Biochemist: The target is a DUF3828 domain-containing protein from Enterobacteriaceae: MKTSIIMSLLFSASAFAQPDMTASHEPQQAARHFNEWYIQQVTAGKFPITDSNEIDKYVTADSLNELRHAQDPRYADEEFYDADFFLKAQDTGEDWLQNVTVVSAEYDPVCTNVYIAFGKKEEHIIIDCMVRENGIWKVKSVARQLAIRPYESRK

The starting design is a 93-residue minibinder: MTEEELEKFAKKLLIHVANKGDELLSSGFGIELEEDEGYEVNEEDKTVSIYLDDDREKVISLSKYKNIEDITLEDLLKSVDRVIELIKEYRSR

Predicted structure:
């Protein structure tokens, strides 16, 4: 039994070797980074869809155009949406800011579907449809995992 | 195809339904199934059905495919369109 106490107990956990995660080569990292950033923005009381150009790094241009169009008062005769498009929730959970977890990823010819859980219990799971736009993995659309369910009354 | 393969197809189908189209993206919500809606697979018939209440039965037959890998993207997307049409028609009542 050998101990690994040679691990320097005190590391300056400076992130010197962190590459630019917004240009991640893997859709999982891009999806996680976006959701962490987005939850931080919403928790700080910001609305990035209309208030930020930084969201352009994470979300496809077509999807952002549609989301921004939906926020325009000139088109406000449409039904009120009472949940956030990206979070699929009305509010963030208390522990979501520190707990964004990639659960899995599944390749599909239309997009790569990345399952992401919010919260330490991992009970709120969304599915990011990730595509490449100009070589960068970006969110095209979002589904909630609960939308994928067997018909229960037949059981 | 096995029941497991049929369920995998059903889940993939419904993900595509939720993600499809400019209408889905602009709504802030995809076309999502509600609490009393869902899929059902039938291994004997090789079918996937979408129930929107108890009024819907068989929607998609997969009997012409031996394996899930034989399902073309074109056929998947046609099935997605049919499910979207079904959901929109039902909810417009």
């Amino acid at each position: 039994m050998k101990t690994s106490i040679i691990m320097s107990l005190l590391f300056s956990a400076s992130a010197f070797a962190q590459p630019d995660m917004t240009a991640s080569h893997e859709p999982q990292q891009a999806a996680r980074h976006f959701n962490e950033w987005y939850i931080q923005q919403v928790t700080a009381g910001k609305f990035p869809i209309t208030d930020s150009n930084e969201i352009d790094k994470y979300v496809t241009a077509d999807s952002l155009n549609e989301l921004r169009h939906a926020q325009d008062p000139r088109y406000a005769d449409e039904e009120f949406y009472d949940a956030d498009f990206f979070l699929k929730a009305q509010d963030t959970g208390e522990d979501w800011l520190q707990n964004v977890t990639v659960v899995s990823a599944e390749y599909d010819p239309v997009c790569t579907n990345v399952y992401i859980a919010f919260g330490k219990k991992e009970e709120h799971i969304i599915i990011d449809c990730m595509v490449r736009e100009n070589g960068i993995w970006k969110v095209k659309s979002v589904a909630r995992q609960l939308a994928i369910r067997p018909y229960e009354s037949r059981k | 195809m096995t029941e497991e393969e049929l369920e995998k197809f059903a889940k993939k189908l419904l993900i595509h339904v939720a993600n499809k189209g400019d209408e889905l993206l602009s709504s802030g919500f995809g076309i999502e199934l509600e609490e009393d809606e869902g899929y059902e697979v039938n291994e004997e018939d090789k079918t996937v059905s979408i129930y929107l209440d108890d009024d819907r039965e068989k929607v998609i037959s997969l009997s012409k495919y031996k394996n899930i890998e034989d399902i073309t993207l074109e056929d998947l997307l046609k099935s997605v369109d049919r499910v979207i049409e079904l959901i929109k028609e039902y909810r417009s009542r």

Where do they meet?

Structural biologist: The binder's first helix lies against target Asp108, Val110, Cys129, Ser141 and Ile148, reaching Glu66 and Phe85. Its second helix touches target Pro109, while its first strand pairs with the target's backbone at Arg149 and Tyr151. All structures and binding effects here are computed predictions, not measurements.

Biochemist: What about Ile15Gln/Phe29Met/Glu32Met/Tyr51Ser in the binder?

Structural biologist: Helical Ile15 rests on target Ile148, and strand residue Tyr51 on target Tyr151. Loop residues Phe29 and Glu32 only graze the target. This mutant is predicted to weaken binding greatly, and yields no reliable pose. Losing two hydrophobic contacts may be responsible, but no substitution is isolated.

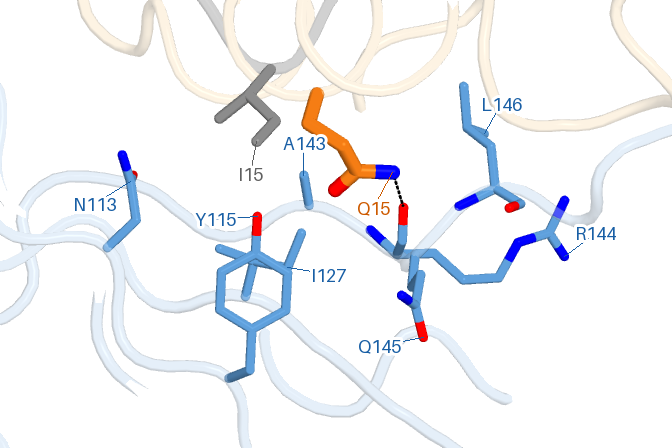
Ile15Gln near target Tyr115, Ile127 and Ala143, with the old side chain gray, the new one orange and target residues blue. The close-ups each come from a single predicted structure, whose polar contacts are dashed; only those that persist from model to model count as bonds in the text.

Biochemist: And Ser26Lys/Gly28Lys/Glu40Val?

Structural biologist: Ser26, in the first helix, touches target Glu66; loop Gly28 and strand Glu40 make no lasting contact. The calculation strongly disfavors this mutant, which cannot be placed with confidence. Lysine may be too long at 26, or losing glycine may strain the loop.

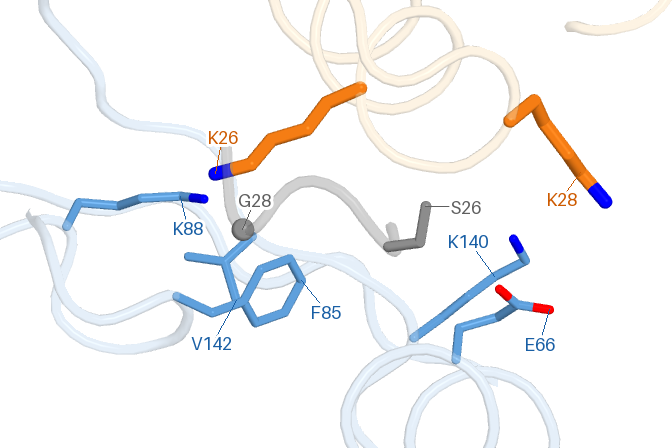
Gly28Lys and Ser26Lys, overlaid on the earlier pose, near target Glu66, Phe85 and Lys88.

Biochemist: What does Glu32Gln do alone?

Structural biologist: Glu32 skims target Lys88, Arg144 and Ala147. The mutant is superior by the score and becomes the parent sequence. Gln32 hydrogen-bonds to the target's backbone at Val142 and Arg144 and contacts Ala143, though the Ser26 contact disappears. The amide probably helps because, unlike a carboxylate, it can donate hydrogen bonds.

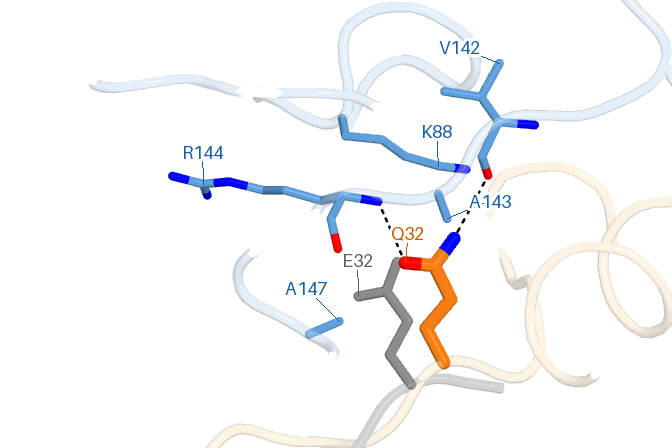
Glu32Gln beside target Val142, Ala143 and Arg144.

Biochemist: How about Asp53Val?

Structural biologist: Asp53, in the second strand, brushes target Tyr151. The substitution is predicted to weaken binding and is dropped. Valine makes no persistent contact, but so small a loss explains little.

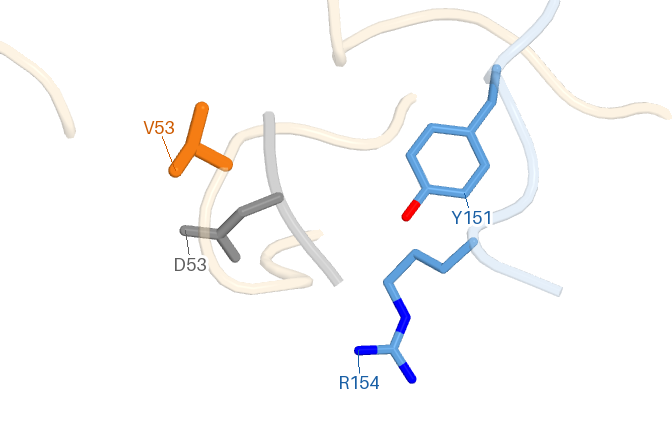
Asp53Val near target Tyr151 and Arg154.

Biochemist: What happens with Ala18Ser/Asn19Gln/Glu23Val, in the first helix?

Structural biologist: Ala18 grazes target Ala143, Asn19 touches target Cys129 and hydrogen-bonds to Ser141, and Glu23 forms a salt bridge with target Lys140. The calculation favors the mutant, so all three carry forward. Ser18 settles against Ala143, and Val23 against target Glu66 and Phe85. Gln19 hydrogen-bonds to target Asn113 and the Ile127 backbone, while contacting Cys129 and Ser141 through Ala143. Its longer reach may matter, though credit cannot be divided. The pose shifts, costing Gln32 its bonds to the target's backbone.

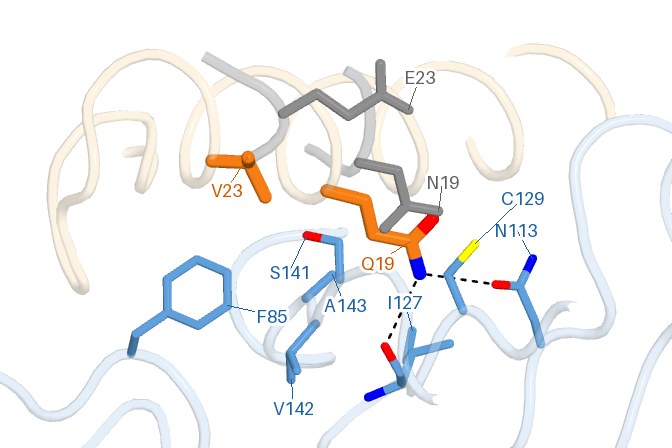
Asn19Gln and Glu23Val among target Phe85, Asn113, Ile127 and Ser141.

Biochemist: And Glu35Leu?

Structural biologist: This loop glutamate only skims target Arg149 and Glu152. Predicted binding is essentially unchanged, and the parent sequence stays. Leucine finds no stable partner, suggesting this side chain matters little, although binder Asp36 gains a salt bridge to Arg149.

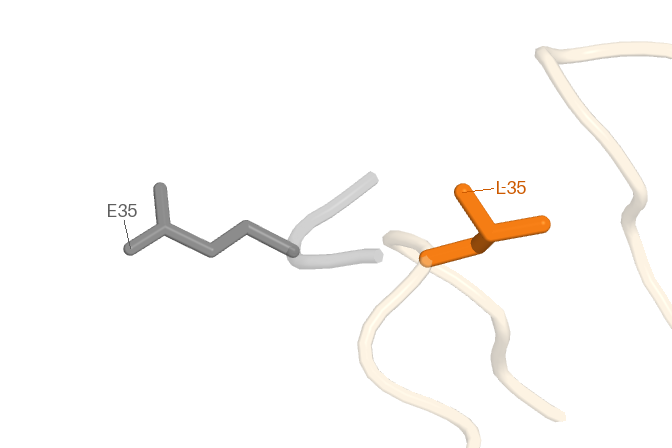
Glu35Leu, with the old binder overlaid on the new pose and no target residue close enough to draw.

Biochemist: What about Glu57Lys/Leu73Phe?

Structural biologist: Glu57, in the third strand, is clear of the target, while Leu73, in the second helix, lightly touches target Pro109 and Val110. The pair is predicted to strengthen binding and joins the parent sequence. Phe73 covers target Asp108, Pro109 and Val110, and binder Leu77 now reaches Val110. The broad ring plausibly fits this largely nonpolar patch better, though Lys57, still without contacts, could act through charge.

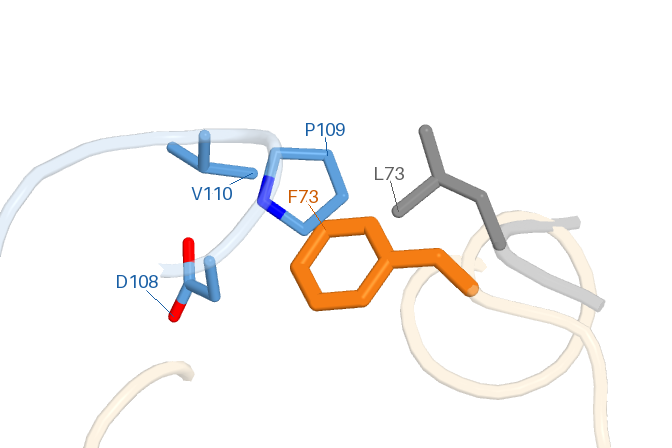
Leu73Phe against target Asp108, Pro109 and Val110.

Biochemist: How does Asp36Glu fare?

Structural biologist: Asp36, in a loop, lies against target Arg154. The mutant is inferior by the score and is set aside. Glu36 adds a salt bridge to Arg154, and binder Glu35 gains a backbone bond to target Arg149, so the contacts do not explain the result.

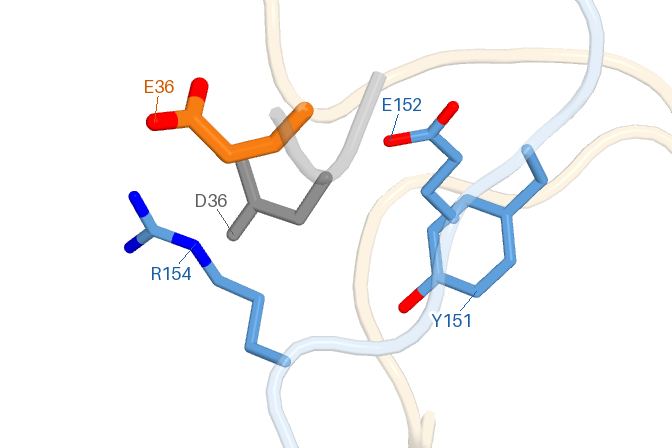
Asp36Glu near target Tyr151, Glu152 and Arg154.

Biochemist: And Gly38Asp/Glu40Gly/Phe73Tyr/Leu77Ile?

Structural biologist: In the first strand, Gly38 skirts target Arg149 through Tyr151 and Glu40 has no steady partner. Phe73 and Leu77 share the target's Val110 patch. The mutant is heavily disfavored by the calculation. Tyr73 loses Asp108, and the other three make no lasting contact. As the pose moves, binder Ile15 leaves target Ile148 and Gln19 leaves target Cys129. A destabilized strand or poorer helix packing could be responsible.

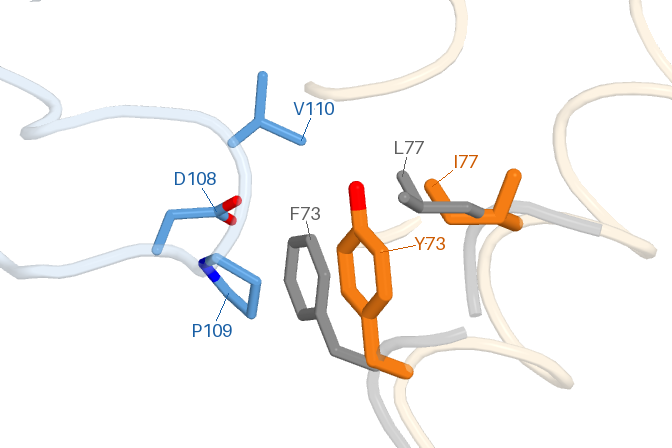
Phe73Tyr and Leu77Ile beside target Asp108, Pro109 and Val110.

Biochemist: What of Ser26Ala/Glu44Lys/Tyr51Phe/Lys58Ile?

Structural biologist: Ser26 now grazes target Glu66 and Ala70, and Tyr51 rests on target Tyr151. Loop Glu44 and strand Lys58 are off the interface. This mutant is superior by the score and becomes the parent sequence. Ala26 nestles against target Ala70 and Phe80, Phe51 keeps Tyr151, and the other two remain uninvolved. In a shifted pose, binder Asp22, Leu24 and Leu25 gain contacts with target Tyr81, Glu66 and Phe80, respectively. A small, nonpolar, helix-favoring alanine may let the helix sit closer, but it is not tested alone.

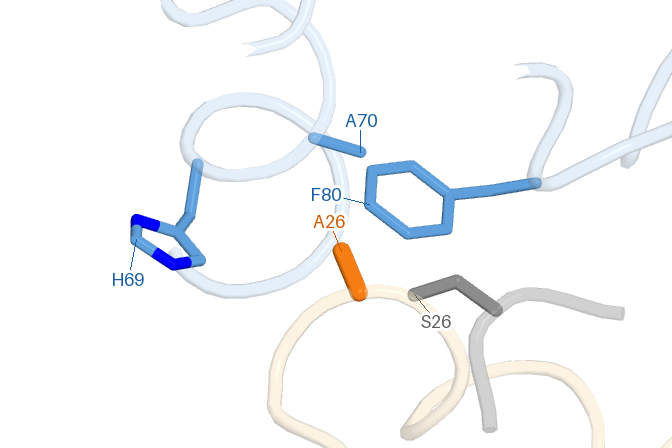
Ser26Ala near target His69, Ala70 and Phe80, with the old binder overlaid on the new pose.

Biochemist: And Leu14Ala/Ala26Thr/Asp54Lys/Leu86Met?

Structural biologist: Leu14 touches target Ile148, Ala26 touches target Ala70 and Phe80, and Leu86, in the second helix, has no target partner. Loop residue Asp54 hydrogen-bonds to target Tyr151 and Ser153 and the backbone of Arg154 and Lys155. The mutant is predicted to weaken binding sharply. The pose shifts, Ala14 and Lys54 lose their contacts, and Thr26 keeps only Ala70. Lysine cannot accept hydrogen bonds as aspartate does, which is one likely cause among several.

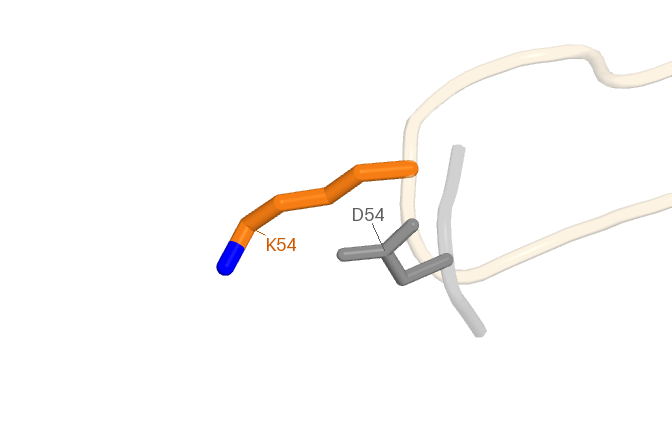
Asp54Lys, with the old binder overlaid on the new pose and no target residue close enough to draw.

Biochemist: How about His16Lys/Asp22Asn/Phe51Tyr/Phe73Glu?

Structural biologist: In the first helix, His16 hydrogen-bonds to target Asp108 and touches Val110, while Asp22 bonds to target Tyr81 and forms a salt bridge with Lys88. Phe51 meets Tyr151, and Phe73 covers Asp108 through Val110. The mutant is far inferior by the score. Lys16 gains a salt bridge to Asp108 and a bond to target Asn113, and Tyr51 keeps its partner. However, Asn22 trades its salt bridge for a hydrogen bond, and Glu73 retains only Pro109. Both 16 and 73 leave Val110, and lost hydrophobic packing may outweigh the polar gains.

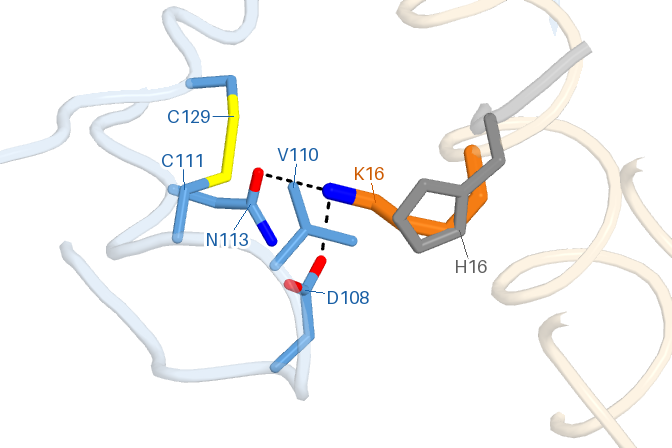
His16Lys near target Asp108, Val110 and Asn113.

Biochemist: What does Asp54Glu do?

Structural biologist: Asp54 holds that hydrogen-bond network between target Tyr151 and Lys155. The calculation strongly disfavors the substitution. Glu54 merely brushes Tyr151 and Arg154, and the pose shifts. Since the charge is unchanged, the network probably depends on aspartate's shorter reach, which also fits the loss seen with lysine.

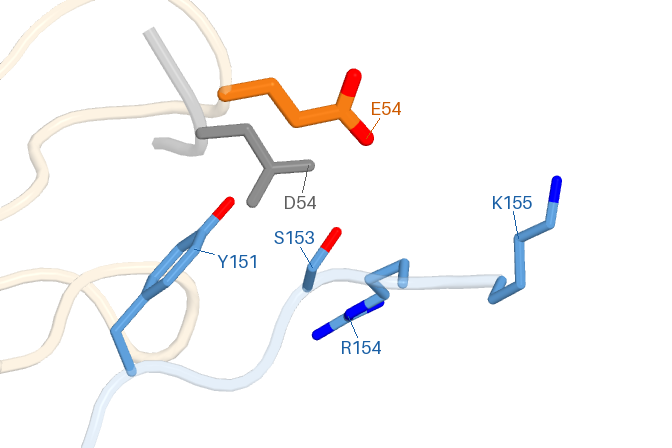
Asp54Glu beside target Tyr151, Ser153, Arg154 and Lys155.

Biochemist: And Lys12Arg/Leu25Met/Glu34Ala/Leu86Arg?

Structural biologist: Leu25 lies against target Phe80 and Tyr81; helical Lys12 and Leu86 and loop Glu34 have no steady contact in this parent sequence. The mutant is predicted to weaken binding substantially. Arg12 gains a salt bridge to target Asp108, but the pose moves, Met25 touches target Ala70 instead of the rings, and binder Leu24 and Ala26 lose their contacts. Disrupting that cluster may be the main cost.

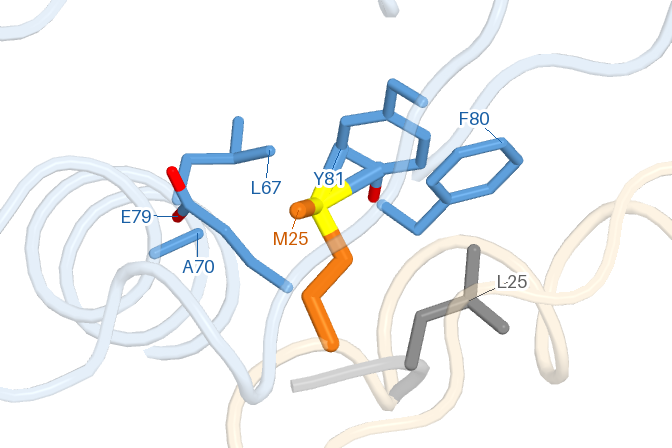
Leu25Met among target Ala70, Phe80 and Tyr81.

Biochemist: What about Tyr39Lys?

Structural biologist: Tyr39, in the first strand, pairs its backbone with target Arg149 and Tyr151 and leans on Arg149 and Pro150. The mutant is far inferior by the score, with no dependable pose. Lysine could make the same backbone bonds, so the ring probably supports the pairing; a positive charge beside Arg149 may also hurt.

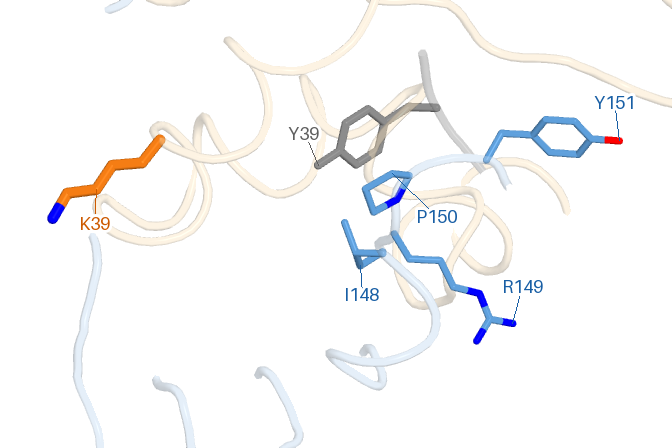
Tyr39Lys, overlaid on the earlier pose, near target Arg149, Pro150 and Tyr151.

Biochemist: Which design is best overall?

Structural biologist: The parent sequence carrying Ala18Ser/Asn19Gln/Glu23Val/Ser26Ala/Glu32Gln/Glu44Lys/Tyr51Phe/Glu57Lys/Lys58Ile/Leu73Phe. It is far superior to the start by the score, and its interface is predicted with confidence: MTEEELEKFAKKLLIHVSQKGDVLLASGFGIQLEEDEGYEVNEKDKTVSIFLDDDRKIVISLSKYKNIEDITFEDLLKSVDRVIELIKEYRSR

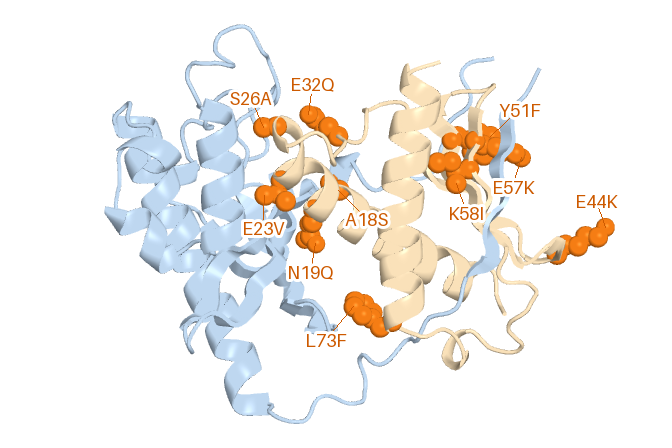
The final complex, with the target pale blue, the binder pale orange and side chains that differ from the start as orange spheres.

Biochemist: So what does this target want from a binder?

Structural biologist: Single substitutions give the clearest evidence. The predictions favor binder Tyr39 against target Arg149 and Pro150, a short aspartate at 54 for the Tyr151 to Lys155 segment, and glutamine over glutamate at 32, which ends up hydrogen-bonded to target Asp82.

Less certainly, from combined substitutions, they favor binder Gln19 reaching target Asn113 and Ile127, with His16 and Asp22 paired to target Asp108 and Lys88. Elsewhere they favor hydrophobic binder side chains: Leu14 and Ile15 at target Ile148, Val23 at Phe85, Leu25 and a small Ala26 at Phe80, an aromatic 51 at Tyr151, and Phe73 and Leu77 at Val110.

They argue against lengthening Asp54 or Asp36, valine at 53, lysine at 39, and giving up hydrophobic packing for an extra salt bridge.